# Questions at an Interface: An Antibody Against a NifB/NifX Family Protein

The target is a NifB/NifX family molybdenum-iron cluster-binding protein from unclassified Desulfuromonas; the sequence shown may be one domain of it. The binder is an antibody Fv, a heavy-chain and a light-chain variable domain.

Target sequence: MRIAVASKSGTEVDQHFGHAEKFHIYEIGESCASPAKISEVPVVKFCSADPDHVFSHSRMAGILAALDGCALMVTAQIGDYPRQELEKAGIRHVSASGPIEEAICSALHAGNHCHCRSSGCSS

Starting design: VH: QVQLQESGPGLVKPSETLSLTCSVSGAPYPVYDWIWIRQPAGKGLEWIGRFFYDGTTNYNPSLRSRVTMSVDTSKNQFSLKLTSVTAADTAVYYCARKDYGGEGSPFKLYWGQGTLVTVSS VL: DIQMTQSPATLSASVGDRVSITCRASQSVYIMLAWYQQKPGKAPKLLIYKASFLASGVPSRFSGSGSGSEFTLTISSLQPDDFAIYYCQQQNKYPYTFGQGTKVEIK

Folding the sequences together gives this model.
Amino acid sequence: MRIAVASKSGTEVDQHFGHAEKFHIYEIGESCASPAKISEVPVVKFCSADPDHVFSHSRMAGILAALDGCALMVTAQIGDYPRQELEKAGIRHVSASGPIEEAICSALHAGNHCHCRSSGCSS
Amino acid sequence: QVQLQESGPGLVKPSETLSLTCSVSGAPYPVYDWIWIRQPAGKGLEWIGRFFYDGTTNYNPSLRSRVTMSVDTSKNQFSLKLTSVTAADTAVYYCARKDYGGEGSPFKLYWGQGTLVTVSS
Amino acid sequence: DIQMTQSPATLSASVGDRVSITCRASQSVYIMLAWYQQKPGKAPKLLIYKASFLASGVPSRFSGSGSGSEFTLTISSLQPDDFAIYYCQQQNKYPYTFGQGTKVEIK
């Protein structure tokens, strides 16, 4: 299962969805072993100072394309429009903070998709 | 309306290279994947690979040593090359394009009509 | 590669019947499962994505369910237009493998 995370630090969930210029892609297996980072995907950030928000749909299209194959996204915050677009695409969004691996495991546990290892996932 | 059309030789000799082109007509779209899929006669579908609009590619590992995909943006064309073909490569080949975003749907998926490629001496 | 196994291979039913097709993955694919309909001489048509989301323009008599390694496509009231072969495809891990297909025959 692939998970997208917004992070400035690369270690913590510390970034708003709309400010991300890339997403960190994590993978977790059937046993819910520790999530492993597998790639980063660049995007044009959703929140931009463009006049009249002319390109917001195009930026969302680029983000949806970058998240193809992801089932979960973890960010610090998200606005209503992008959250609704993620839901339509079958991508569950979780707002979180703190270490990325803990945030992923907590999100998966709450969704009952798997149970992470106690050493790699804390509740 | 977006329309895709496969073209190429219908007959390819064993050990040679199969070359197909997918041409697209309709309004340009900025954010998409190109996809090749094939279907041997009377059998199921096989995913060949995809070419992402940023140039990233992913190929079926069983074909990776023999397959190349490329895009010519000036001609609106997506190409497949498969080297060292055998009779096992005889199939109907489909191109597809997945356009991301848009109103009412997270994506739209367009298909070509399919083209039969026969590998025979 | 993730192997996808469909059952039944062939399904015969009457117009108006409720029919179900199952798809089993050799390992968990979470919800990353699509269903396609293919009619003779035509390209596949997407019906369901992410296990349960209805694709645009697809009649509401089609529905999908399941997660992990077992999935079901259901047609609530079979219509003459539903005569076709149905394929599942996992989209969790490359290569995106298909099931072998299920032929639905209308009596």

Residues are numbered sequentially along each chain. All structures and outcomes here are computed, and no experiment has confirmed any of them.

In the starting model, the heavy chain covers target residues A61, G62 and A65 and reaches D68. Its K98 forms a salt bridge with D68, Y100 hydrogen-bonds to it, and D33 sits near it with the same charge. P106 rests on K88 and A89. The light chain covers M1, E30, G69, H113 and the stretch from K88 to G90, with K50 and Y49 hydrogen-bonding to target backbone. Each mutant below is compared with the template, the best design so far.

## 1. Heavy-chain Y100F, light-chain Y30F

Q: Tell me if heavy-chain Y100F (CDR-H3) together with light-chain Y30F (CDR-L1) compromises binding.

A: It doesn't; predicted binding improves, and both mutations join the template. Y100 touches target A65 and D68 and hydrogen-bonds to D68; F100 keeps the touch but loses the bond. Y30 bonds to H113 and touches M1 and A71; F30 keeps only M1. Light-chain S28 also loses its backbone bond to E30. The contacts show only losses, so they don't explain the gain. Perhaps these rings sit better without a polar hydroxyl.

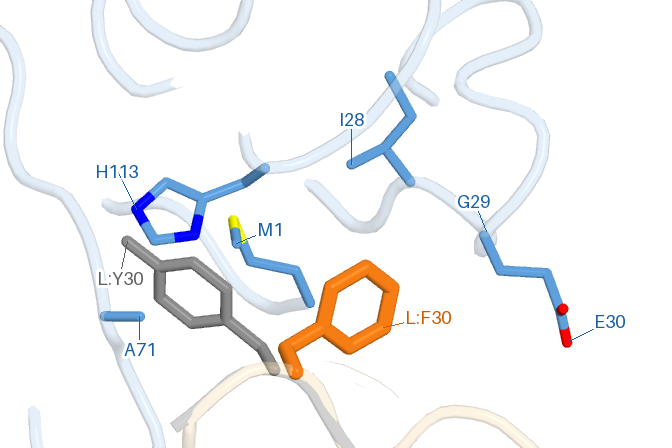
Close-up of light-chain Y30F near target M1, A71 and H113, with the old side chain gray, the new one orange and the target's residues blue. Each close-up shows one of several predicted models, with close polar atoms joined by dashes; the text follows the consensus of the predictions, so the two can differ.

## 2. Light-chain I31V, F53H and Y96L

Q: In terms of binding, is the light-chain I31V (CDR-L1), F53H (CDR-L2) and Y96L (CDR-L3) mutant an improvement or a regression over the template?

A: A regression, and a large one by prediction; the template stands. There, I31 touches target A71, F53 lies against G90, and Y96 grazes R2. The mutant yields no pose reliable enough to read new contacts from. F53H trades a nonpolar ring for a more polar one, and Y96L removes a ring altogether. Either may matter, but nothing separates their effects.

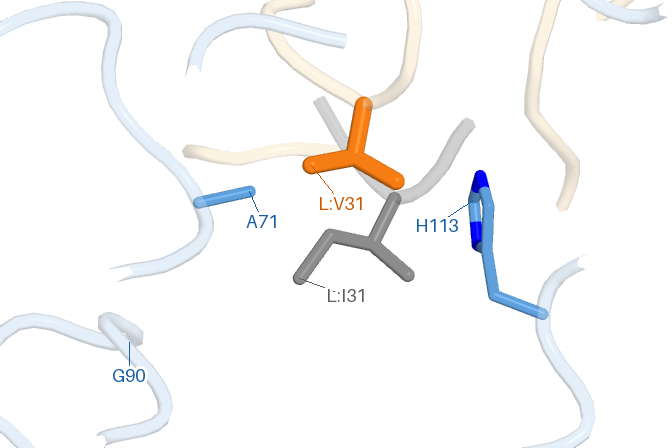
Close-up of light-chain I31V beside target A71, G90 and H113.

## 3. Heavy-chain Y29R, light-chain Y49T

Q: Would heavy-chain Y29R (CDR-H1) with light-chain Y49T (framework) tighten or loosen the grip on the target?

A: Loosen it, the model predicts, so the template is unchanged. Y29 only grazes target A61, and R29 holds nothing steadily. Y49 lies on K88 and A89, and its side chain hydrogen-bonds to the backbone of K88; T49 loses all of this. Heavy-chain P106 also lets go of K88. Threonine is probably too small to replace the tyrosine, though Y29R may share the blame.

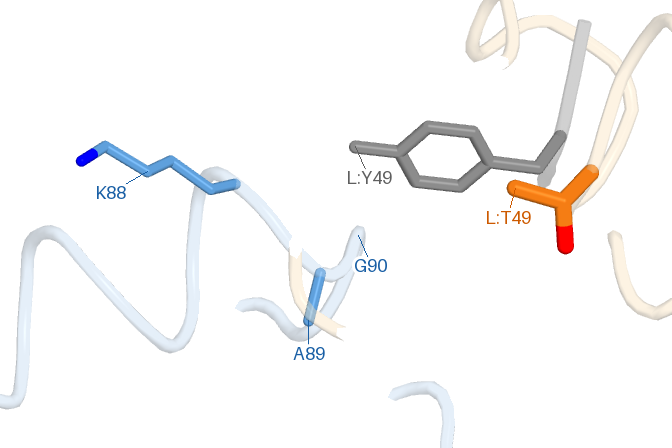
Close-up of light-chain Y49T beside target K88, A89 and G90.

## 4. Heavy-chain K98G, light-chain S28E and F30Y

Q: Is the mutant with heavy-chain K98G (CDR-H3) and light-chain S28E and F30Y (both CDR-L1) worth synthesizing if my goal is tighter predicted binding?

A: No, it probably binds far worse, and the template stays. In the template, K98 forms a salt bridge with target D68, S28 rests on E30, and F30 rests on M1. The mutant's pose is too uncertain to show what replaces them. The charges offer a likely reason: glycine cannot pair with D68, and E28 brings an acid towards the acidic E30.

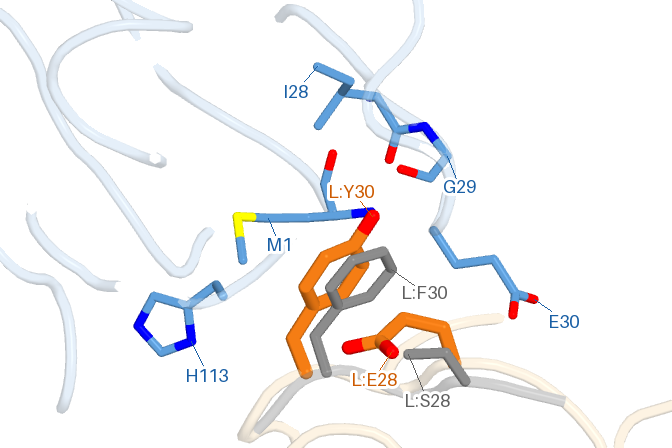
Close-up of light-chain F30Y and S28E near target M1, E30 and H113, with the mutant laid onto the template's pose.

## 5. Heavy-chain F52N and D54N, light-chain N92D

Q: With heavy-chain F52N and D54N (both CDR-H2) and light-chain N92D (CDR-L3), is binding to the target tightened or loosened?

A: Tightened, by the look of the prediction, and all three mutations enter the template. F52 gives up its contact with target A65, as N52 touches nothing steadily. Position 54 has no steady contact before or after. D92 keeps the backbone hydrogen bond to R2 and adds a side-chain bond to the backbone of M1. An acid plausibly suits the neighbourhood of basic R2, but the three effects are not isolated.

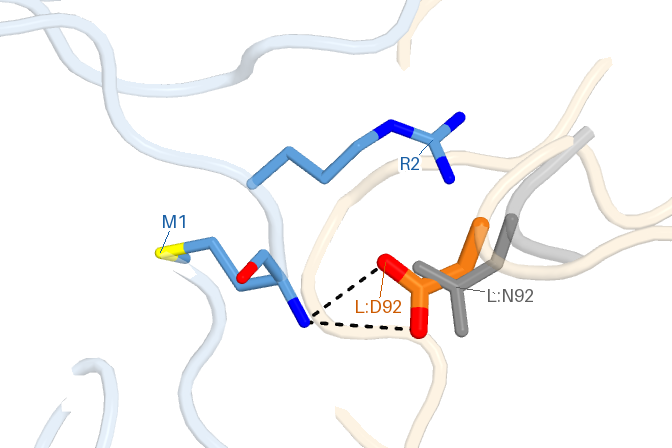
Close-up of light-chain N92D beside target M1 and R2.

## 6. Heavy-chain D33R and P106S, light-chain M32T

Q: How do heavy-chain D33R (CDR-H1) and P106S (CDR-H3) with light-chain M32T (CDR-L1) alter the way the binder recognises the target?

A: Recognition worsens greatly in the prediction, and the template holds. Yet R33 swaps D33's like charge for a salt bridge with target D68, plus a bond to the backbone of A65. Heavy-chain R50 also pairs with D68, Y29 and F100 gain A61, and S106 still touches K88 and A89. The visible loss is at position 32: methionine covers G69, C70 and A71, while the smaller threonine only grazes G69. That hardly seems enough to explain so large a drop.

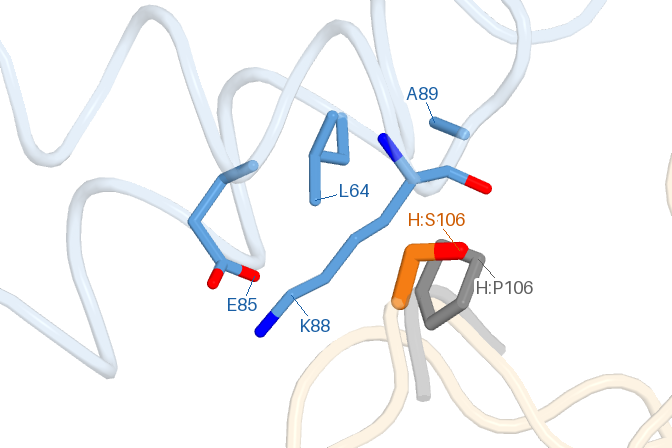
Close-up of heavy-chain P106S beside target L64, E85, K88 and A89.

## 7. Heavy-chain F100G, light-chain S28A and F53L

Q: Tell me if heavy-chain F100G (CDR-H3) with light-chain S28A (CDR-L1) and F53L (CDR-L2) compromises binding.

A: Yes, binding is predicted to be badly compromised, and the template remains. There, F100 spans target L64, A65 and D68, S28 touches E30 and bonds to it through its backbone, and F53 covers G90. The model finds no dependable arrangement for the mutant. Glycine removes the whole ring at position 100, a likely cost, though not a proven sole cause.

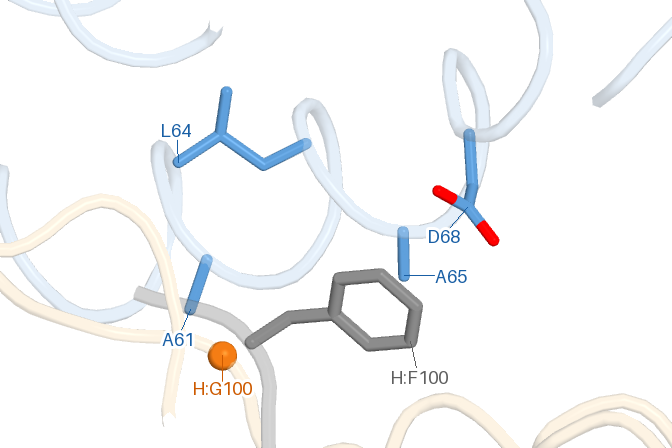
Close-up of heavy-chain F100G near target A61, L64, A65 and D68, with the mutant laid onto the template's pose.

## 8. Light-chain F30G, I31F and K50L

Q: In terms of binding, is the light-chain F30G, I31F (both CDR-L1) and K50L (CDR-L2) mutant an improvement or a regression over the template?

A: A regression, predicted to be large, so nothing carries forward. In the template, F30 touches target M1 and G29, and I31 touches A71. K50 lies on G90, and its side chain hydrogen-bonds to the backbone of C70 and A89. The mutant's contacts cannot be read with confidence. Leucine cannot make K50's hydrogen bonds, which probably hurts, but F30G and I31F may contribute.

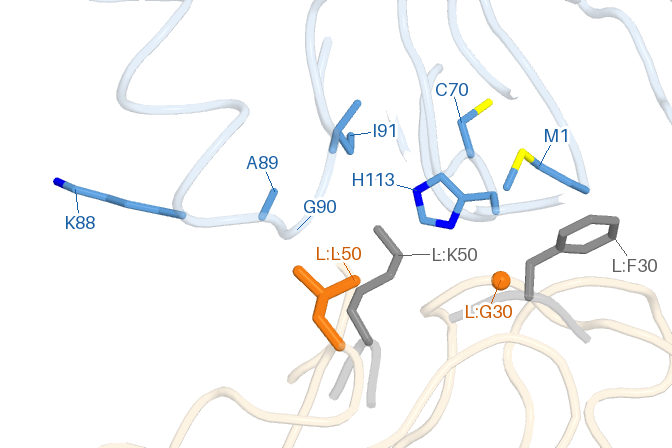
Close-up of light-chain K50L and F30G near target M1, C70, A89 and G90, with the mutant laid onto the template's pose.

## 9. Heavy-chain K98H, light-chain K50D

Q: Would heavy-chain K98H (CDR-H3) with light-chain K50D (CDR-L2) tighten or loosen the grip on the target?

A: Loosen it severely, according to the prediction; the template is kept. It has K98 paired with target D68 and K50 bonded to the backbone of C70 and A89. No trustworthy pose emerges for the mutant. Both mutations weaken or reverse a positive charge, which likely costs the pairing with D68, but their shares cannot be told apart.

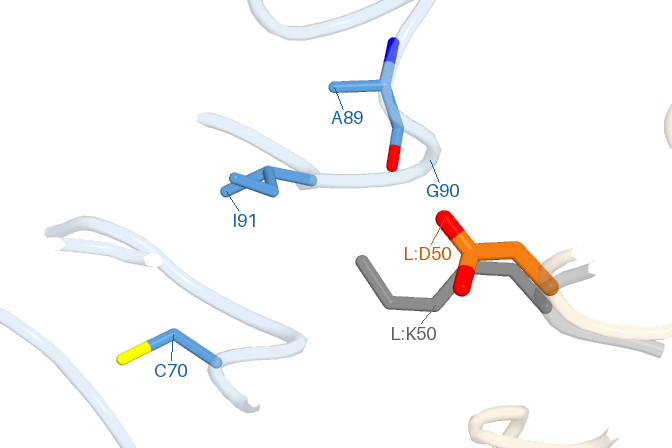
Close-up of light-chain K50D near target C70, A89, G90 and I91, with the mutant laid onto the template's pose.

## 10. Light-chain F30D and Y49K

Q: Is the light-chain F30D (CDR-L1) and Y49K (framework) mutant worth synthesizing if my goal is tighter predicted binding?

A: No, it is expected to bind far worse, and the template persists. F30 rests on target M1 and G29, while Y49 touches A89 and bonds to the backbone of K88. The mutant's placement is too unsure to compare. Charge is a plausible problem at both sites: D30 replaces a greasy ring, and K49 brings a positive charge towards K88.

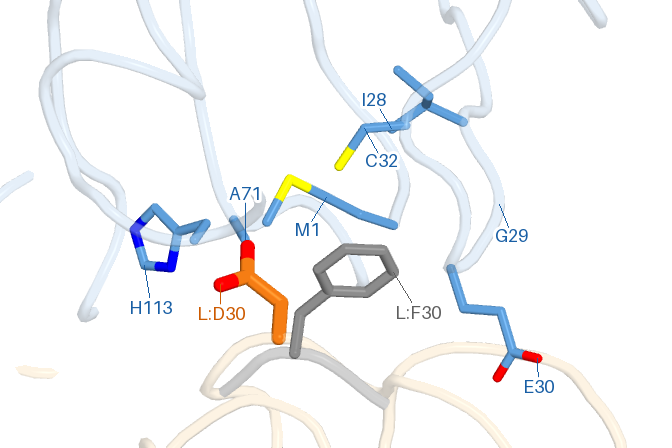
Close-up of light-chain F30D near target M1, G29, A71 and H113, with the mutant laid onto the template's pose.

## 11. Heavy-chain K98R and F100Y

Q: With heavy-chain K98R and F100Y (both CDR-H3), is binding to the target tightened or loosened?

A: Loosened, by the look of the prediction, and the template stays put. R98 preserves the salt bridge with target D68. Y100 keeps L64 and A65 and gains A61, but no longer touches D68. The restored hydroxyl may sit poorly against this mostly nonpolar patch, in keeping with the first mutant, though K98R could also contribute.

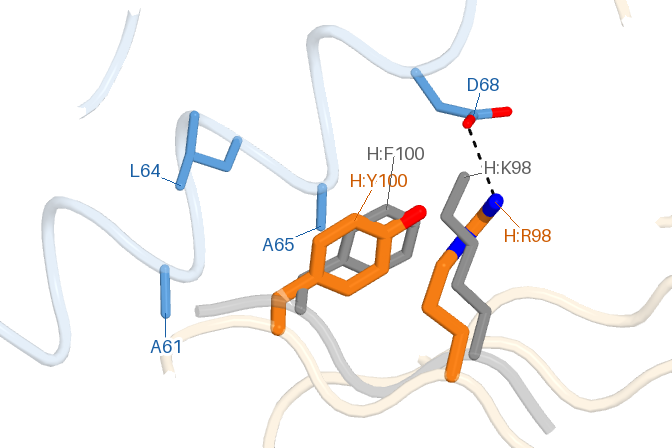
Close-up of heavy-chain F100Y and K98R beside target A61, L64, A65 and D68.

## 12. Heavy-chain Y53E and F100L

Q: How do heavy-chain Y53E (CDR-H2) and F100L (CDR-H3) alter the way the binder recognises the target?

A: Recognition is predicted to worsen greatly, leaving the template as it is. Y53 grazes target G62 and A65, and F100 covers L64, A65 and D68. The mutant gives no clear pose. Leucine is nonpolar like phenylalanine but lacks its ring, and glutamate adds charge beside nonpolar residues. Either could hurt.

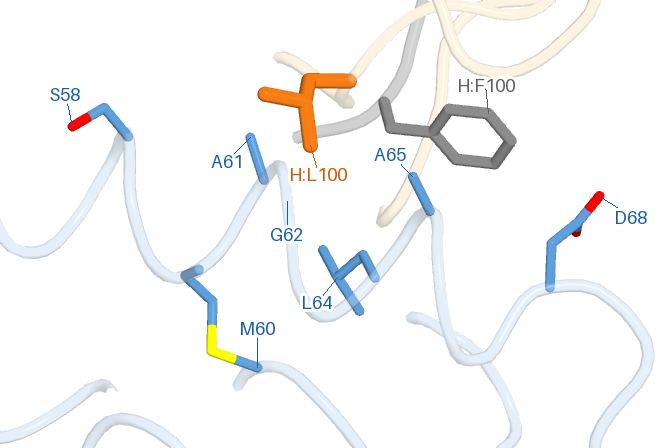
Close-up of heavy-chain F100L near target A61, L64, A65 and D68, with the mutant laid onto the template's pose.

## 13. Heavy-chain Y53L, light-chain F30T

Q: Tell me if heavy-chain Y53L (CDR-H2) with light-chain F30T (CDR-L1) compromises binding.

A: Yes, the model predicts a heavy loss of binding, and the template survives. Y53 makes only slight contact with target G62 and A65; F30 rests on M1 and G29. What the mutant does instead cannot be seen reliably. Both mutations remove an aromatic ring, and threonine is also smaller and more polar, so poorer coverage is a fair inference.

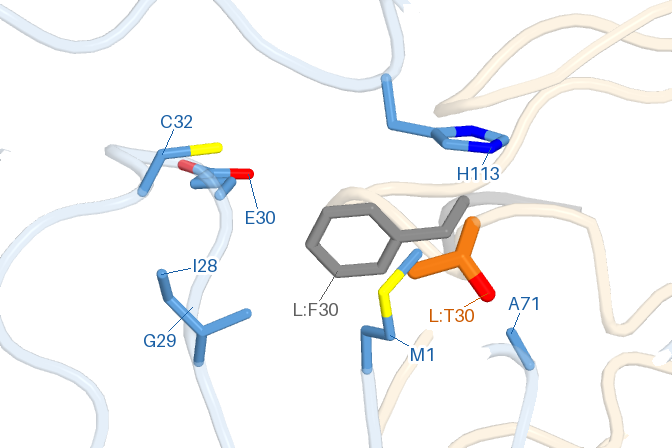
Close-up of light-chain F30T near target M1, G29, A71 and H113, with the mutant laid onto the template's pose.

## 14. Light-chain Y49W and F53I

Q: In terms of binding, is the light-chain Y49W (framework) and F53I (CDR-L2) mutant an improvement or a regression over the template?

A: A regression, again predicted to be large; the template is retained. The whole pose shifts. Y49's bond to the backbone of target K88 and its contact with A89 give way to W49 grazing G90. I53 loses F53's hold on G90, and light-chain Y96 loses its hydrogen bond to R2. Heavy-chain F100 gains A61, which evidently doesn't compensate. Tryptophan's bulk may be what disturbs the fit.

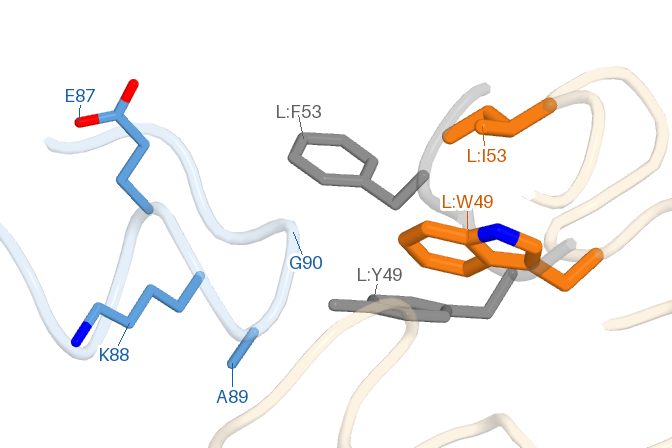
Close-up of light-chain Y49W and F53I beside target E87, K88, A89 and G90.

## 15. Heavy-chain P106L, light-chain Y96F

Q: Would heavy-chain P106L (CDR-H3) with light-chain Y96F (CDR-L3) tighten or loosen the grip on the target?

A: Loosen it markedly, the prediction says, so the template continues. L106 keeps target K88 but drops A89. F96 has no hydroxyl and loses Y96's hydrogen bond to R2, a likely part of the cost. Heavy-chain F100 also slips off L64. The two mutations remain entangled.

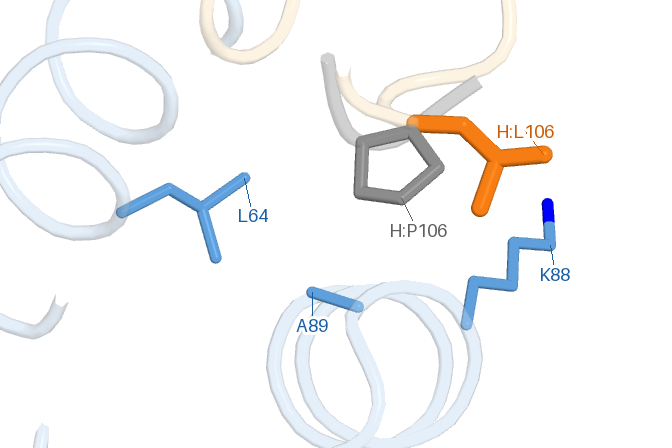
Close-up of heavy-chain P106L beside target L64, K88 and A89.

## 16. Heavy-chain D33I, light-chain S28N

Q: Is the mutant with heavy-chain D33I (CDR-H1) and light-chain S28N (CDR-L1) worth synthesizing if my goal is tighter predicted binding?

A: Yes, likely worth it: predicted binding improves, and both mutations enter the template. D33 holds a like charge near target D68; I33 touches D68 without that charge. Heavy-chain R50 now forms a salt bridge with D68, Y53 settles on A65, and F100 gains A61. N28 still touches E30 but loses the backbone bond. Relief of repulsion at D68 is a plausible reason, though S28N is not tested separately.

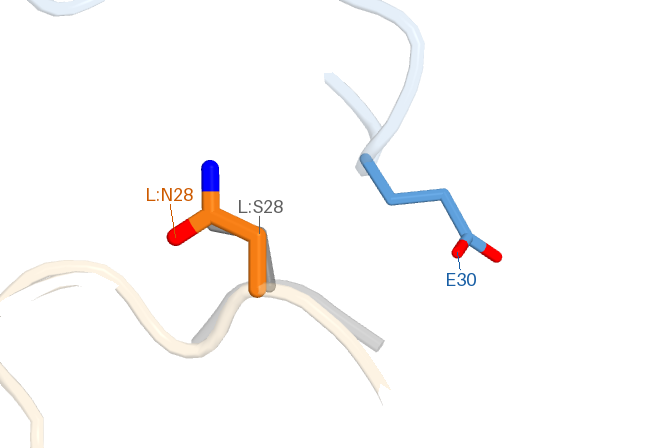
Close-up of light-chain S28N beside target E30.

## The final design

The last template is the best design overall, predicted to bind far better than the start. It carries heavy-chain D33I, F52N, D54N and Y100F, and light-chain S28N, Y30F and N92D.

Final design: VH: QVQLQESGPGLVKPSETLSLTCSVSGAPYPVYIWIWIRQPAGKGLEWIGRFNYNGTTNYNPSLRSRVTMSVDTSKNQFSLKLTSVTAADTAVYYCARKDFGGEGSPFKLYWGQGTLVTVSS VL: DIQMTQSPATLSASVGDRVSITCRASQNVFIMLAWYQQKPGKAPKLLIYKASFLASGVPSRFSGSGSGSEFTLTISSLQPDDFAIYYCQQQDKYPYTFGQGTKVEIK

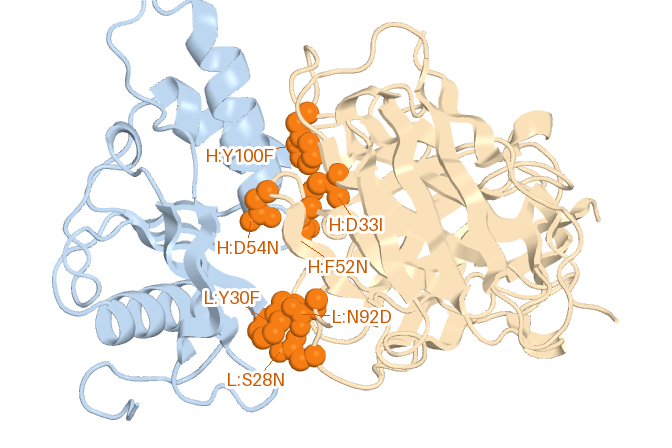
The whole final complex, with the target pale blue, the binder pale orange and the side chains that differ from the start shown as orange spheres.

## What this target wants from a binder

The predictions favor positive charge facing target D68. Heavy-chain K98 and R50 both pair with it in the final model. Glycine or histidine at 98 accompanies large losses; arginine keeps the salt bridge, but its own effect is unresolved. At heavy-chain 33, nonpolar isoleucine appears in a better mutant and arginine in a far worse one, each alongside other mutations, so a salt bridge alone promises little.

Around A61, L64 and A65, the predictions favor phenylalanine at heavy-chain 100 over tyrosine, leucine or glycine, and tyrosine at 53 over glutamate or leucine. Heavy-chain 52 looks more forgiving, since its contact disappears in an improved mutant. P106 is best left alone on present evidence.

On the light chain, phenylalanine looks best at 30, by M1, where polar, charged or missing side chains fare worse. Y49, K50 and F53 serve the K88 to G90 stretch, and every replacement tried there accompanies a predicted loss. At 92, an acid seems to suit the M1 and R2 edge, where Y96 also bonds to R2. Near E30, asparagine at 28 is acceptable, while an added acid is a risk.

Most mutations travel in company, so these are leanings rather than rules. What to avoid, on these predictions, is acid near D68 or E30, lost rings at the nonpolar contacts, and the loss of side chains that bond to target backbone.